Substitutions in a nanobody designed against Wag31

The target is the cell wall synthesis protein Wag31 from Microbacteriaceae, modelled with this sequence: MRSDDVLKEQFRQTKYSIGYDQQEVDSFLDRVVDTLRSYEAGDNPENLLTAKNVQTVQFASTRYREGYDPQEVDHLLDRLTVAFEALERDN

The starting nanobody, numbered sequentially along the chain, is: EVQLVESGGGLVQPGRSLTLSCAASGFTIGTSPTGWYRQAPGKQRELVAAILRRGTYYIDSVRGRFTISRDNAKNSIYLQMNSLRPEDTALYYCARLRSGDGYSGERNYWGQGTQVTVSS

Backbone model:
């Protein structure tokens, strides 16, 4: 999974159902993109996100304000967990 | 088949604590949104707390007093209820949440409920 694939992801928005906080999700995905770009460039920077970080991340919940659909966010993060595990094995 | 079994209800004095338990079978708690609803006499069933894979939700009247948690090894969720008040008196239901209805409860799989009564 490449950094550009993550940047193209869009989530269904929630308002009256429970969602994840949009800012927190977006900020975490920015860190995911930065980590993927580091692997793509062959860099060895400090503070890379790990597969464990992606697996266990928590977000504030929303209701009666705009949020992201939790199932769609969780599906992407599951795919990212697998991708990070593979990158960690190969590096 | 999906089954949910609540336990831990009882009669308690105001200010005391109770822990409700819900054992699930037929689905995996760790990957499915689950939660607690309550129904007071003459009222509609209302969502109290929910646990998602990456978040929790509480209604304002219980925030800071109630804590939802799960134990994936036991396929169970819990509701720790502290500082109980008479208005918390209700039949409490565990549910597997379905997101397609805004968590109204219409599409939920339900347990049979456990009674919590808070009275002097």
């Amino acid at each position: 999974m490449r950094s550009d694939d993550v940047l193209k992801e869009q989530f269904r928005q929630t308002k009256y159902s429970i969602g994840y906080d949009q800012q927190e999700v977006d900020s975490f995905l920015d860190r995911v993109v930065d980590t993927l770009r580091s692997y793509e460039a062959g860099d060895n920077p400090e503070n890379l996100l790990t597969a464990k970080n992606v697996q266990t991340v928590q977000f504030a919940s929303t209701r009666y304000r705009e949020g992201y659909d939790p199932q769609e966010v969780d599906h992407l993060l599951d795919r990212l967990t697998v991708a990070f595990e593979a990158l960690e094995r190969d590096n | 088949e999906v089954q949910l079994v609540e336990s831990g209800g009882g009669l308690v004095q105001p200010g005391r604590s109770l822990t409700l338990s819900c054992a699930a079978s037929g689905f995996t708690i760790g990957t499915s949104p689950t939660g607690w609803y309550r129904q007071a006499p003459g009222k509609q069933r209302e969502l109290v707390a929910a646990i998602l894979r990456r978040g929790t939700y509480y209604i304002d009247s219980v925030r800071g007093r109630f804590t939802i948690s799960r134990d994936n090894a036991k396929n169970s969720i819990y509701l720790q209820m502290n500082s109980l008040r008479p208005e918390d008196t209700a039949l409490y239901y565990c549910a597997r949440l379905r997101s397609g209805d805004g968590y109204s409860g219409e599409r939920n799989y339900w347990g049979q409920g456990t009674q919590v009564t808070v009275s002097s």

All structures and binding changes described here are computed predictions, not laboratory measurements.

The Y57E change, in the binder's CDR2 loop, is predicted to hurt binding. Tyr57 rests against the target's Ile18 and Arg63, whereas the glutamate variant cannot be placed reliably on the target. Loss of the ring's broad packing surface is a plausible cause. The starting design remains the current lead.

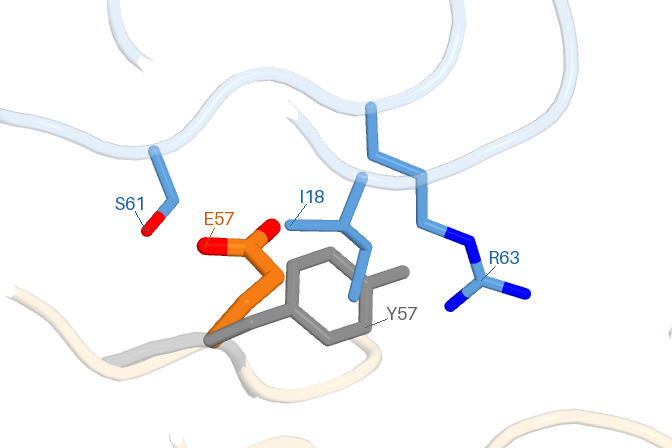
Y57E near target Ile18, Ser61 and Arg63, with the old side chain in gray, the new one in orange and target residues in blue. Throughout, dashed lines are the polar contacts of just the one model drawn; the description keeps to bonds found in a majority of the models.

If L52V is introduced in CDR2, predicted binding stays about the same. Leu52 lies against target Tyr20 and Pro70, and the shorter valine trades Pro70 for Ile18. Elsewhere, binder Ala50 reaches target Ile18, and binder Asp101 reaches target Thr14 and Lys15. The gains and the loss may cancel, and leucine is retained.

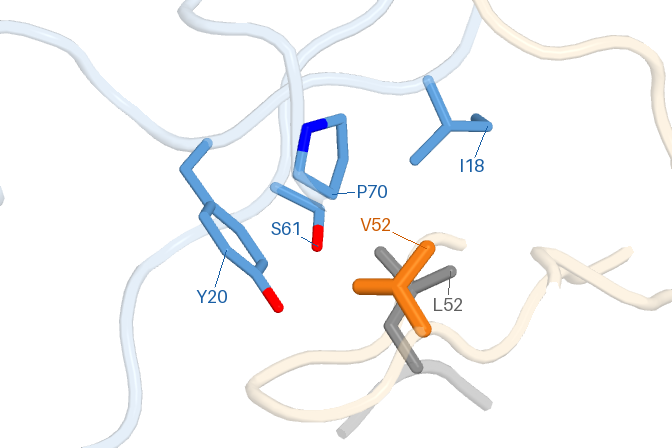
L52V beside target Ile18, Tyr20, Ser61 and Pro70.

Next to the current lead, the G105E variant is expected to bind better. Gly105, in CDR3, has no stable contact, but glutamate forms a salt bridge with target Arg63. The backbone of binder Gly55 also gains a hydrogen bond to target Gln58. The new charge pair probably accounts for the benefit, and G105E is carried forward.

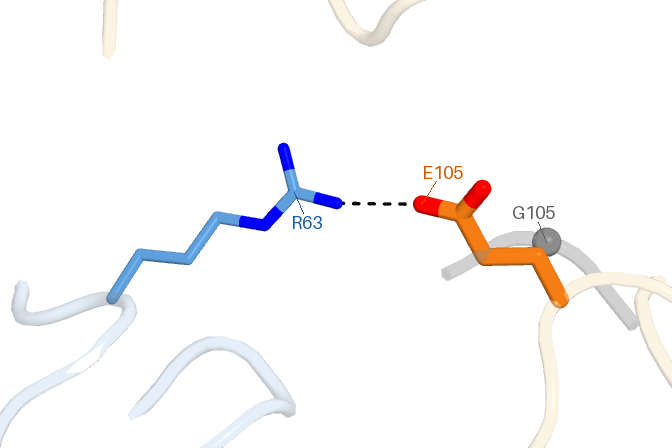
G105E and target Arg63, with the previous binder overlaid on the new pose.

Once Y57T in CDR2 and G100W in CDR3 are introduced together, the nanobody becomes a far weaker binder in the model. Beforehand, Tyr57 covers target Ile18 and Arg63, and the Gly100 backbone hydrogen-bonds to target Ser17. The candidate has no dependable bound arrangement. Either the missing ring or the added tryptophan bulk could be responsible, and neither substitution is kept.

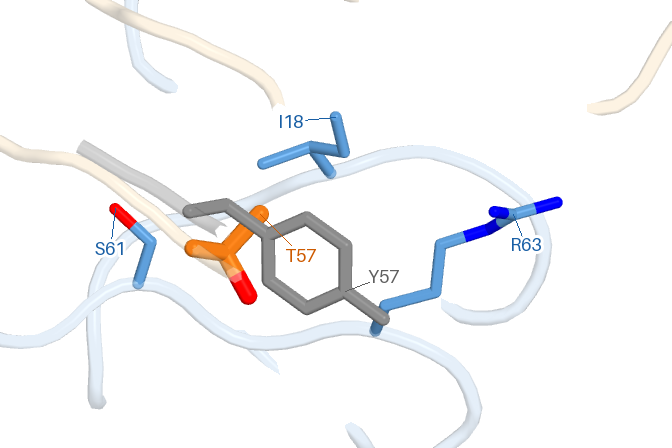
Y57T near target Ile18, Ser61 and Arg63.

For L52M, the model expects binding to rise. In the current lead, Leu52 touches target Ile18, Tyr20 and Pro70, and methionine keeps the same partners. Its flexible, unbranched chain may fit this hydrophobic patch more closely. Binder Arg54 also gains a salt bridge to target Asp78, while binder Gly55 loses its bond to target Gln58. L52M joins the current lead.

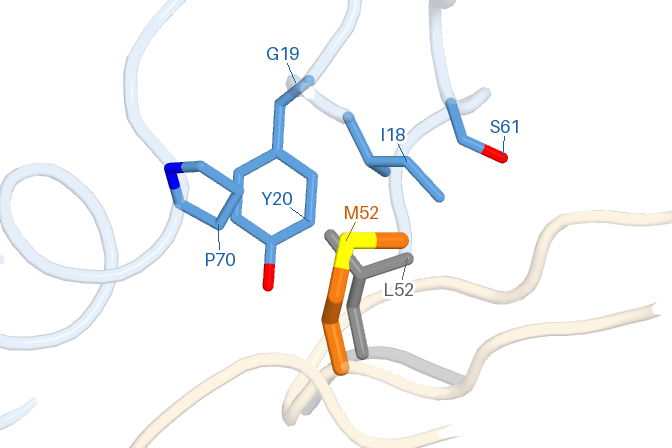
L52M among target Ile18, Gly19, Tyr20, Ser61 and Pro70.

The combined M52G and G55L change in CDR2 is predicted to hurt binding. Gly52 gives up methionine's packing, while Leu55 meets target Ile18, Tyr20 and Ser61 from a position that previously only grazed the surface. Binder Pro33 loses target Gln71, and binder Arg54 loses its bridge to target Asp78. Removing the hydrophobic side chain at 52 may be costly, but the two effects cannot be separated. The pair is dropped.

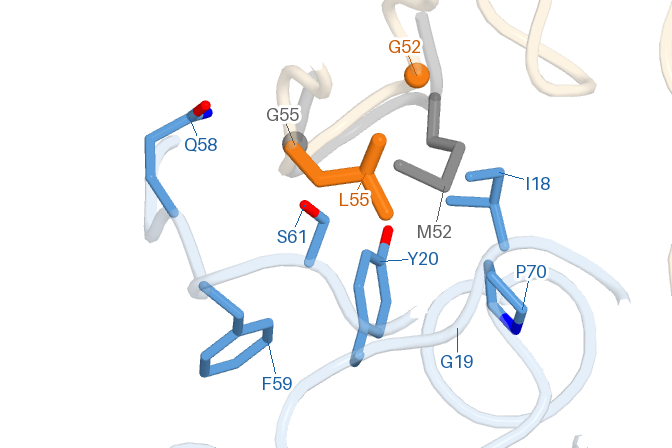
M52G and G55L with surrounding target residues, including Ile18, Tyr20, Ser61 and Pro70.

With P33I in CDR1, the computed verdict is an improvement. Proline contacts target Pro70 and Gln71, and isoleucine contacts only Pro70, a nonpolar ring that it may suit better. Target Gln71 loses a hydrogen bond to the backbone of binder Thr31 but gains contact with binder Ser99, and binder Asp101 now meets target Tyr16. Part of the benefit may therefore be indirect. P33I is adopted.

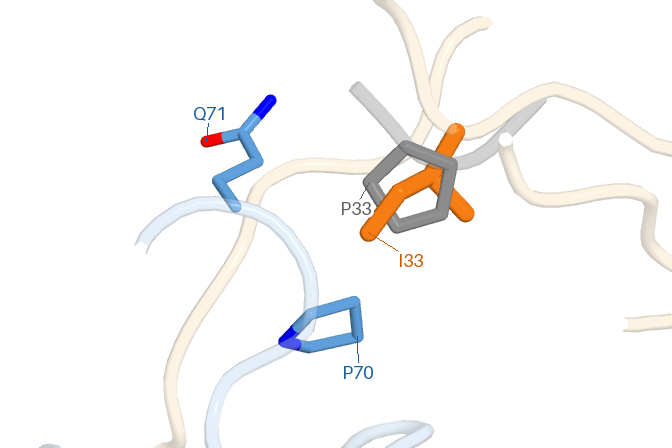
P33I beside target Pro70 and Gln71.

Compared with the current lead, the D101S variant is predicted to bind worse. Asp101, in CDR3, lies along the target loop from Thr14 to Tyr16, hydrogen-bonding to the backbone of Lys15, Tyr16 and Ser17 and to the Ser17 side chain. Serine merely brushes target Arg12, and binder Arg54 loses its bridge to target Asp78. A lone hydroxyl apparently cannot replace a carboxylate that accepts several bonds at once, so Asp101 stays.

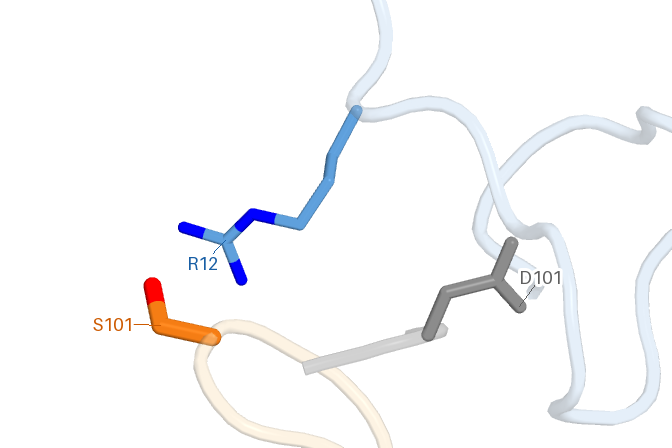
D101S and target Arg12, with the previous binder overlaid on the new pose.

Once T56I in CDR2 and R107L in CDR3 are introduced, the nanobody is modelled as a tighter binder. Position 56 keeps its backbone hydrogen bond to target Ser61, and neither residue at 107 engages the target steadily. The backbone of binder Asp101 gains a bond to target Ser17, but the contacts do not reveal which substitution helps or why. Both are carried forward.

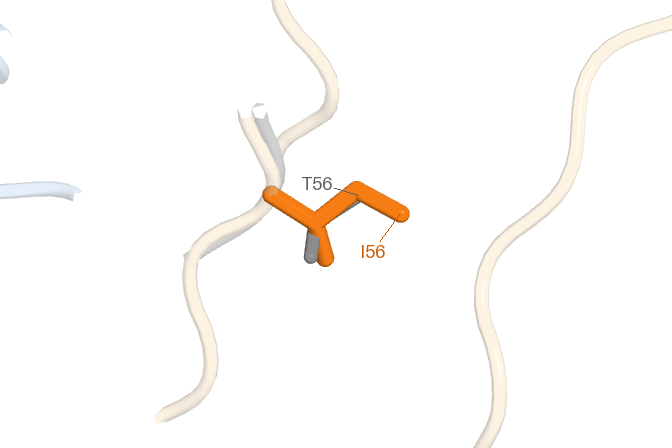
T56I, with no target residue close enough to be drawn.

For R53L, in CDR2, the model expects binding to hold. Arg53 leans on target Asp74 and pairs with target Asp78. Leucine keeps the first contact, forfeits the salt bridge and adds a bond from its backbone to target Gln58. The charge at this position thus seems dispensable, although the current lead keeps arginine.

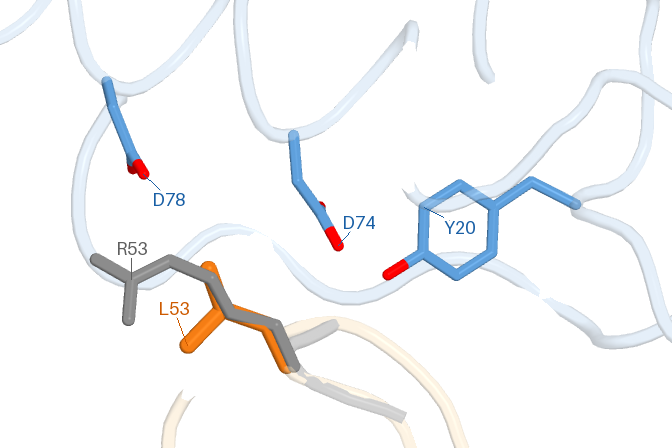
R53L near target Tyr20, Asp74 and Asp78.

The L97R change, in CDR3, is predicted to hurt binding severely. Leu97 only skims target Ile18, while arginine forms a salt bridge with target Asp69. However, binder Ser99 loses its hydrogen bond to that aspartate and its contact with target Gln71, and binder Met52 loses target Ser61. The long, charged side chain appears to displace more than it contributes, and it is rejected.

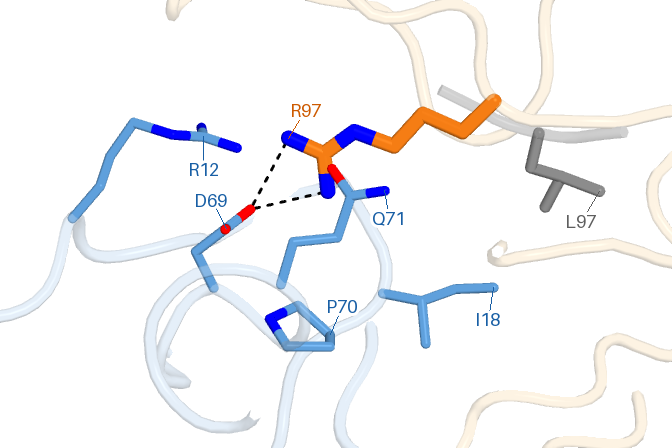
L97R among target Arg12, Ile18, Asp69, Pro70 and Gln71.

If R54Q in CDR2 and S99H in CDR3 are introduced, the predicted result is a large impairment. Arg54 sits against target Tyr20, Val57, Phe59 and Leu77, bonds to the backbone of Val54 and Gln55, and pairs with Asp74 and Asp78. In the candidate the binder shifts: the Gln54 backbone bonds to target Asp30, and His99 meets target Gln13 in place of serine's partners, Asp69 and Gln71. Losing the arginine network is a likely cause, though histidine may contribute. Neither is kept.

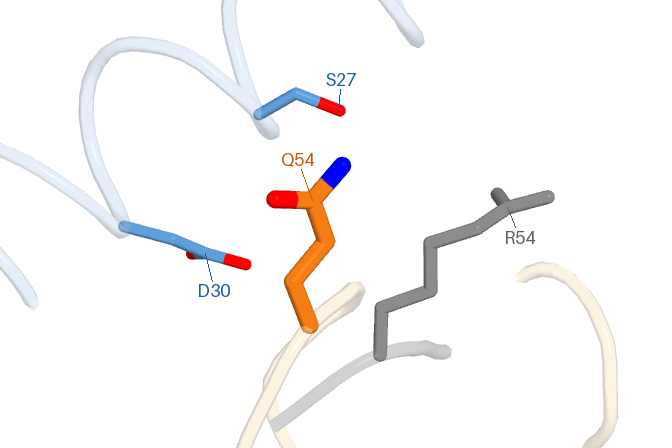
R54Q with target Ser27 and Asp30, the previous binder overlaid on the new pose.

Next to the current lead, the G55I variant is expected to bind far worse. Gly55 lightly touches target Tyr20, Gln58 and Phe59, and with isoleucine the model finds no convincing placement. A side chain branched so close to the backbone may crowd the site or strain CDR2, which is compatible with the earlier decline of the candidate containing G55L. Glycine is retained.

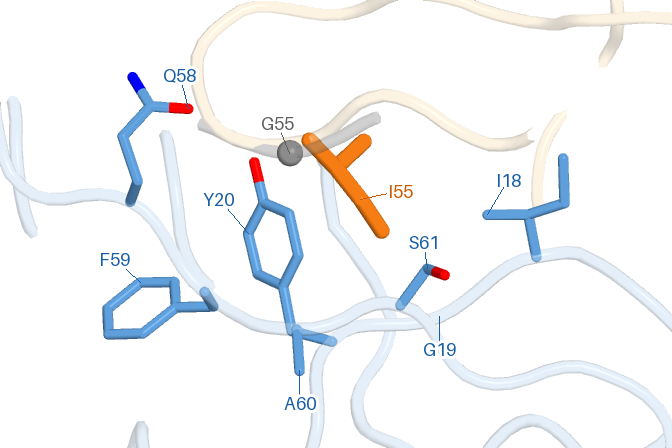
G55I with nearby target residues, including Tyr20, Gln58 and Phe59.

Once R53Y and R54F are introduced in CDR2, the nanobody is predicted to become a much weaker binder. Both arginines' salt bridges disappear, and the binder docks differently, with Tyr53 against target Asp26, Ser27 and Asp30, and Phe54 against target Ser27, Asp30 and Arg31. Aromatic rings offer packing but no positive charge for the original acidic site. The tolerance of R53L points toward position 54 as the cause, without proving it. The current lead is unchanged.

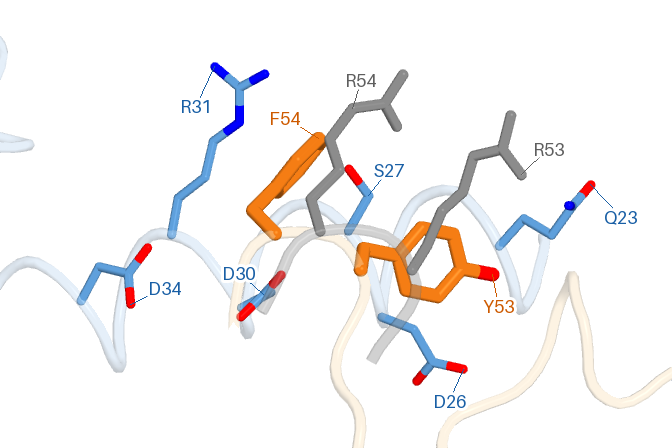
R53Y and R54F near target Asp26, Ser27, Asp30 and Arg31, with the previous binder overlaid on the new pose.

For D101P, the model expects binding to fall. Proline rests on target Arg12 and makes none of aspartate's hydrogen bonds to the target loop from Lys15 to Ser17. Binder Tyr103 gains contact with target Ser17, while binder Ser99 loses target Gln71. As with serine, the missing carboxylate is the probable explanation, and Asp101 is kept.

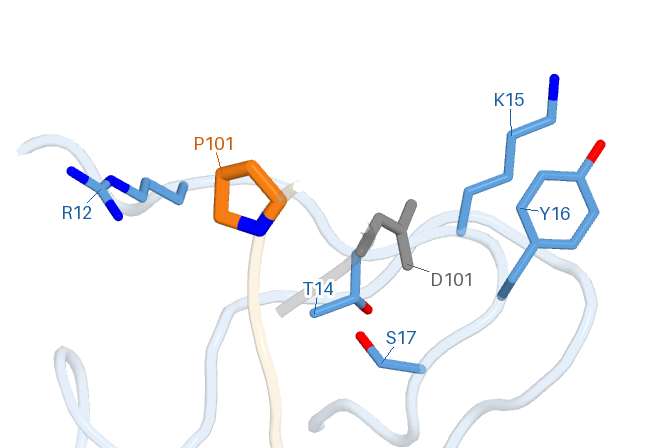
D101P beside target Arg12, Thr14, Lys15, Tyr16 and Ser17.

The Y57D change is predicted to hurt binding greatly. Aspartate still touches target Ile18, and it adds a hydrogen bond to target Ser61 and a salt bridge with target Arg63. Meanwhile, binder Leu47 loses target Ile18, and binder Arg54 loses its bridge to target Asp78. The new polar contacts seem a poor exchange for tyrosine's packing, and the candidate is set aside.

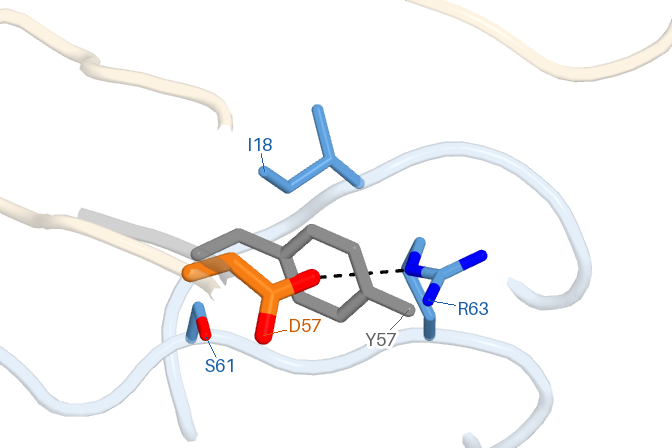
Y57D near target Ile18, Ser61 and Arg63.

With Y57P, the computed verdict is a large loss of binding. Proline contacts target Ile18 and Ser61 but not Arg63. Binder Arg54 gains a bond to the backbone of target Val57, yet binder Leu47, Arg54 and Asp101 lose contacts with target Ile18, Asp78 and Thr14, respectively. Every replacement tried at 57 fares worse, suggesting that the aromatic ring helps seat the wider interface. Tyr57 stays.

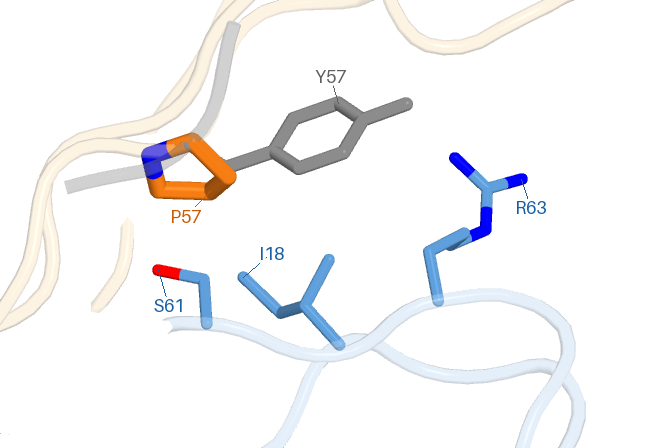
Y57P near target Ile18, Ser61 and Arg63.

The best design overall carries P33I, L52M, T56I, G105E and R107L. Its interface is modelled with confidence, and it is predicted to bind far better than the start. Its sequence is: EVQLVESGGGLVQPGRSLTLSCAASGFTIGTSITGWYRQAPGKQRELVAAIMRRGIYYIDSVRGRFTISRDNAKNSIYLQMNSLRPEDTALYYCARLRSGDGYSEELNYWGQGTQVTVSS

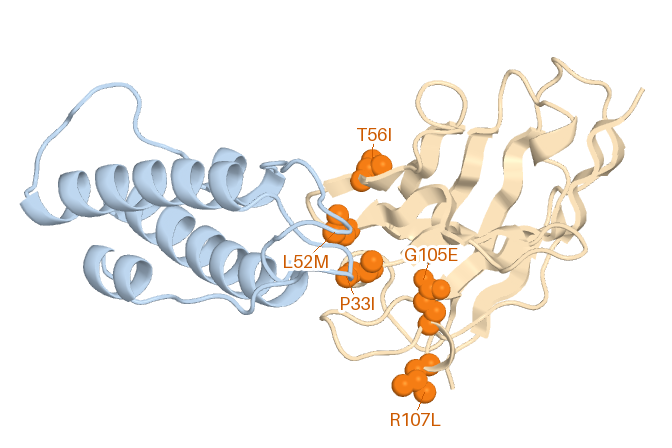
The final complex, with the target in pale blue, the binder in pale orange and side chains that differ from the start as orange spheres.

The predictions favor a binder centered on CDR2. Arg54 combines packing, backbone hydrogen bonds and charge pairing with target Asp74 and Asp78, whereas neighboring position 53 tolerates leucine. Tyr57 supplies an aromatic face for target Ile18 and Arg63, alongside framework Leu47. The target patch of Ile18, Tyr20 and Pro70 suits a hydrophobic residue at binder position 52, with methionine the best tried, and isoleucine is preferred to proline at binder position 33. From CDR3, the model favors polar partners: Asp101 for the target loop at Lys15 to Ser17, Glu105 for target Arg63 and, less certainly, Ser99 for target Asp69. Binder Ile56 and Leu107 are supported only as a pair.

The predictions disfavor removing the binder's ring at 57 or carboxylate at 101, adding bulk at 55, or placing arginine at 97. Replacing Arg54 also looks costly, though it is tested only alongside other substitutions. A new salt bridge appears to help when it adds to the existing interface, but not when it comes at the expense of established packing and hydrogen bonds.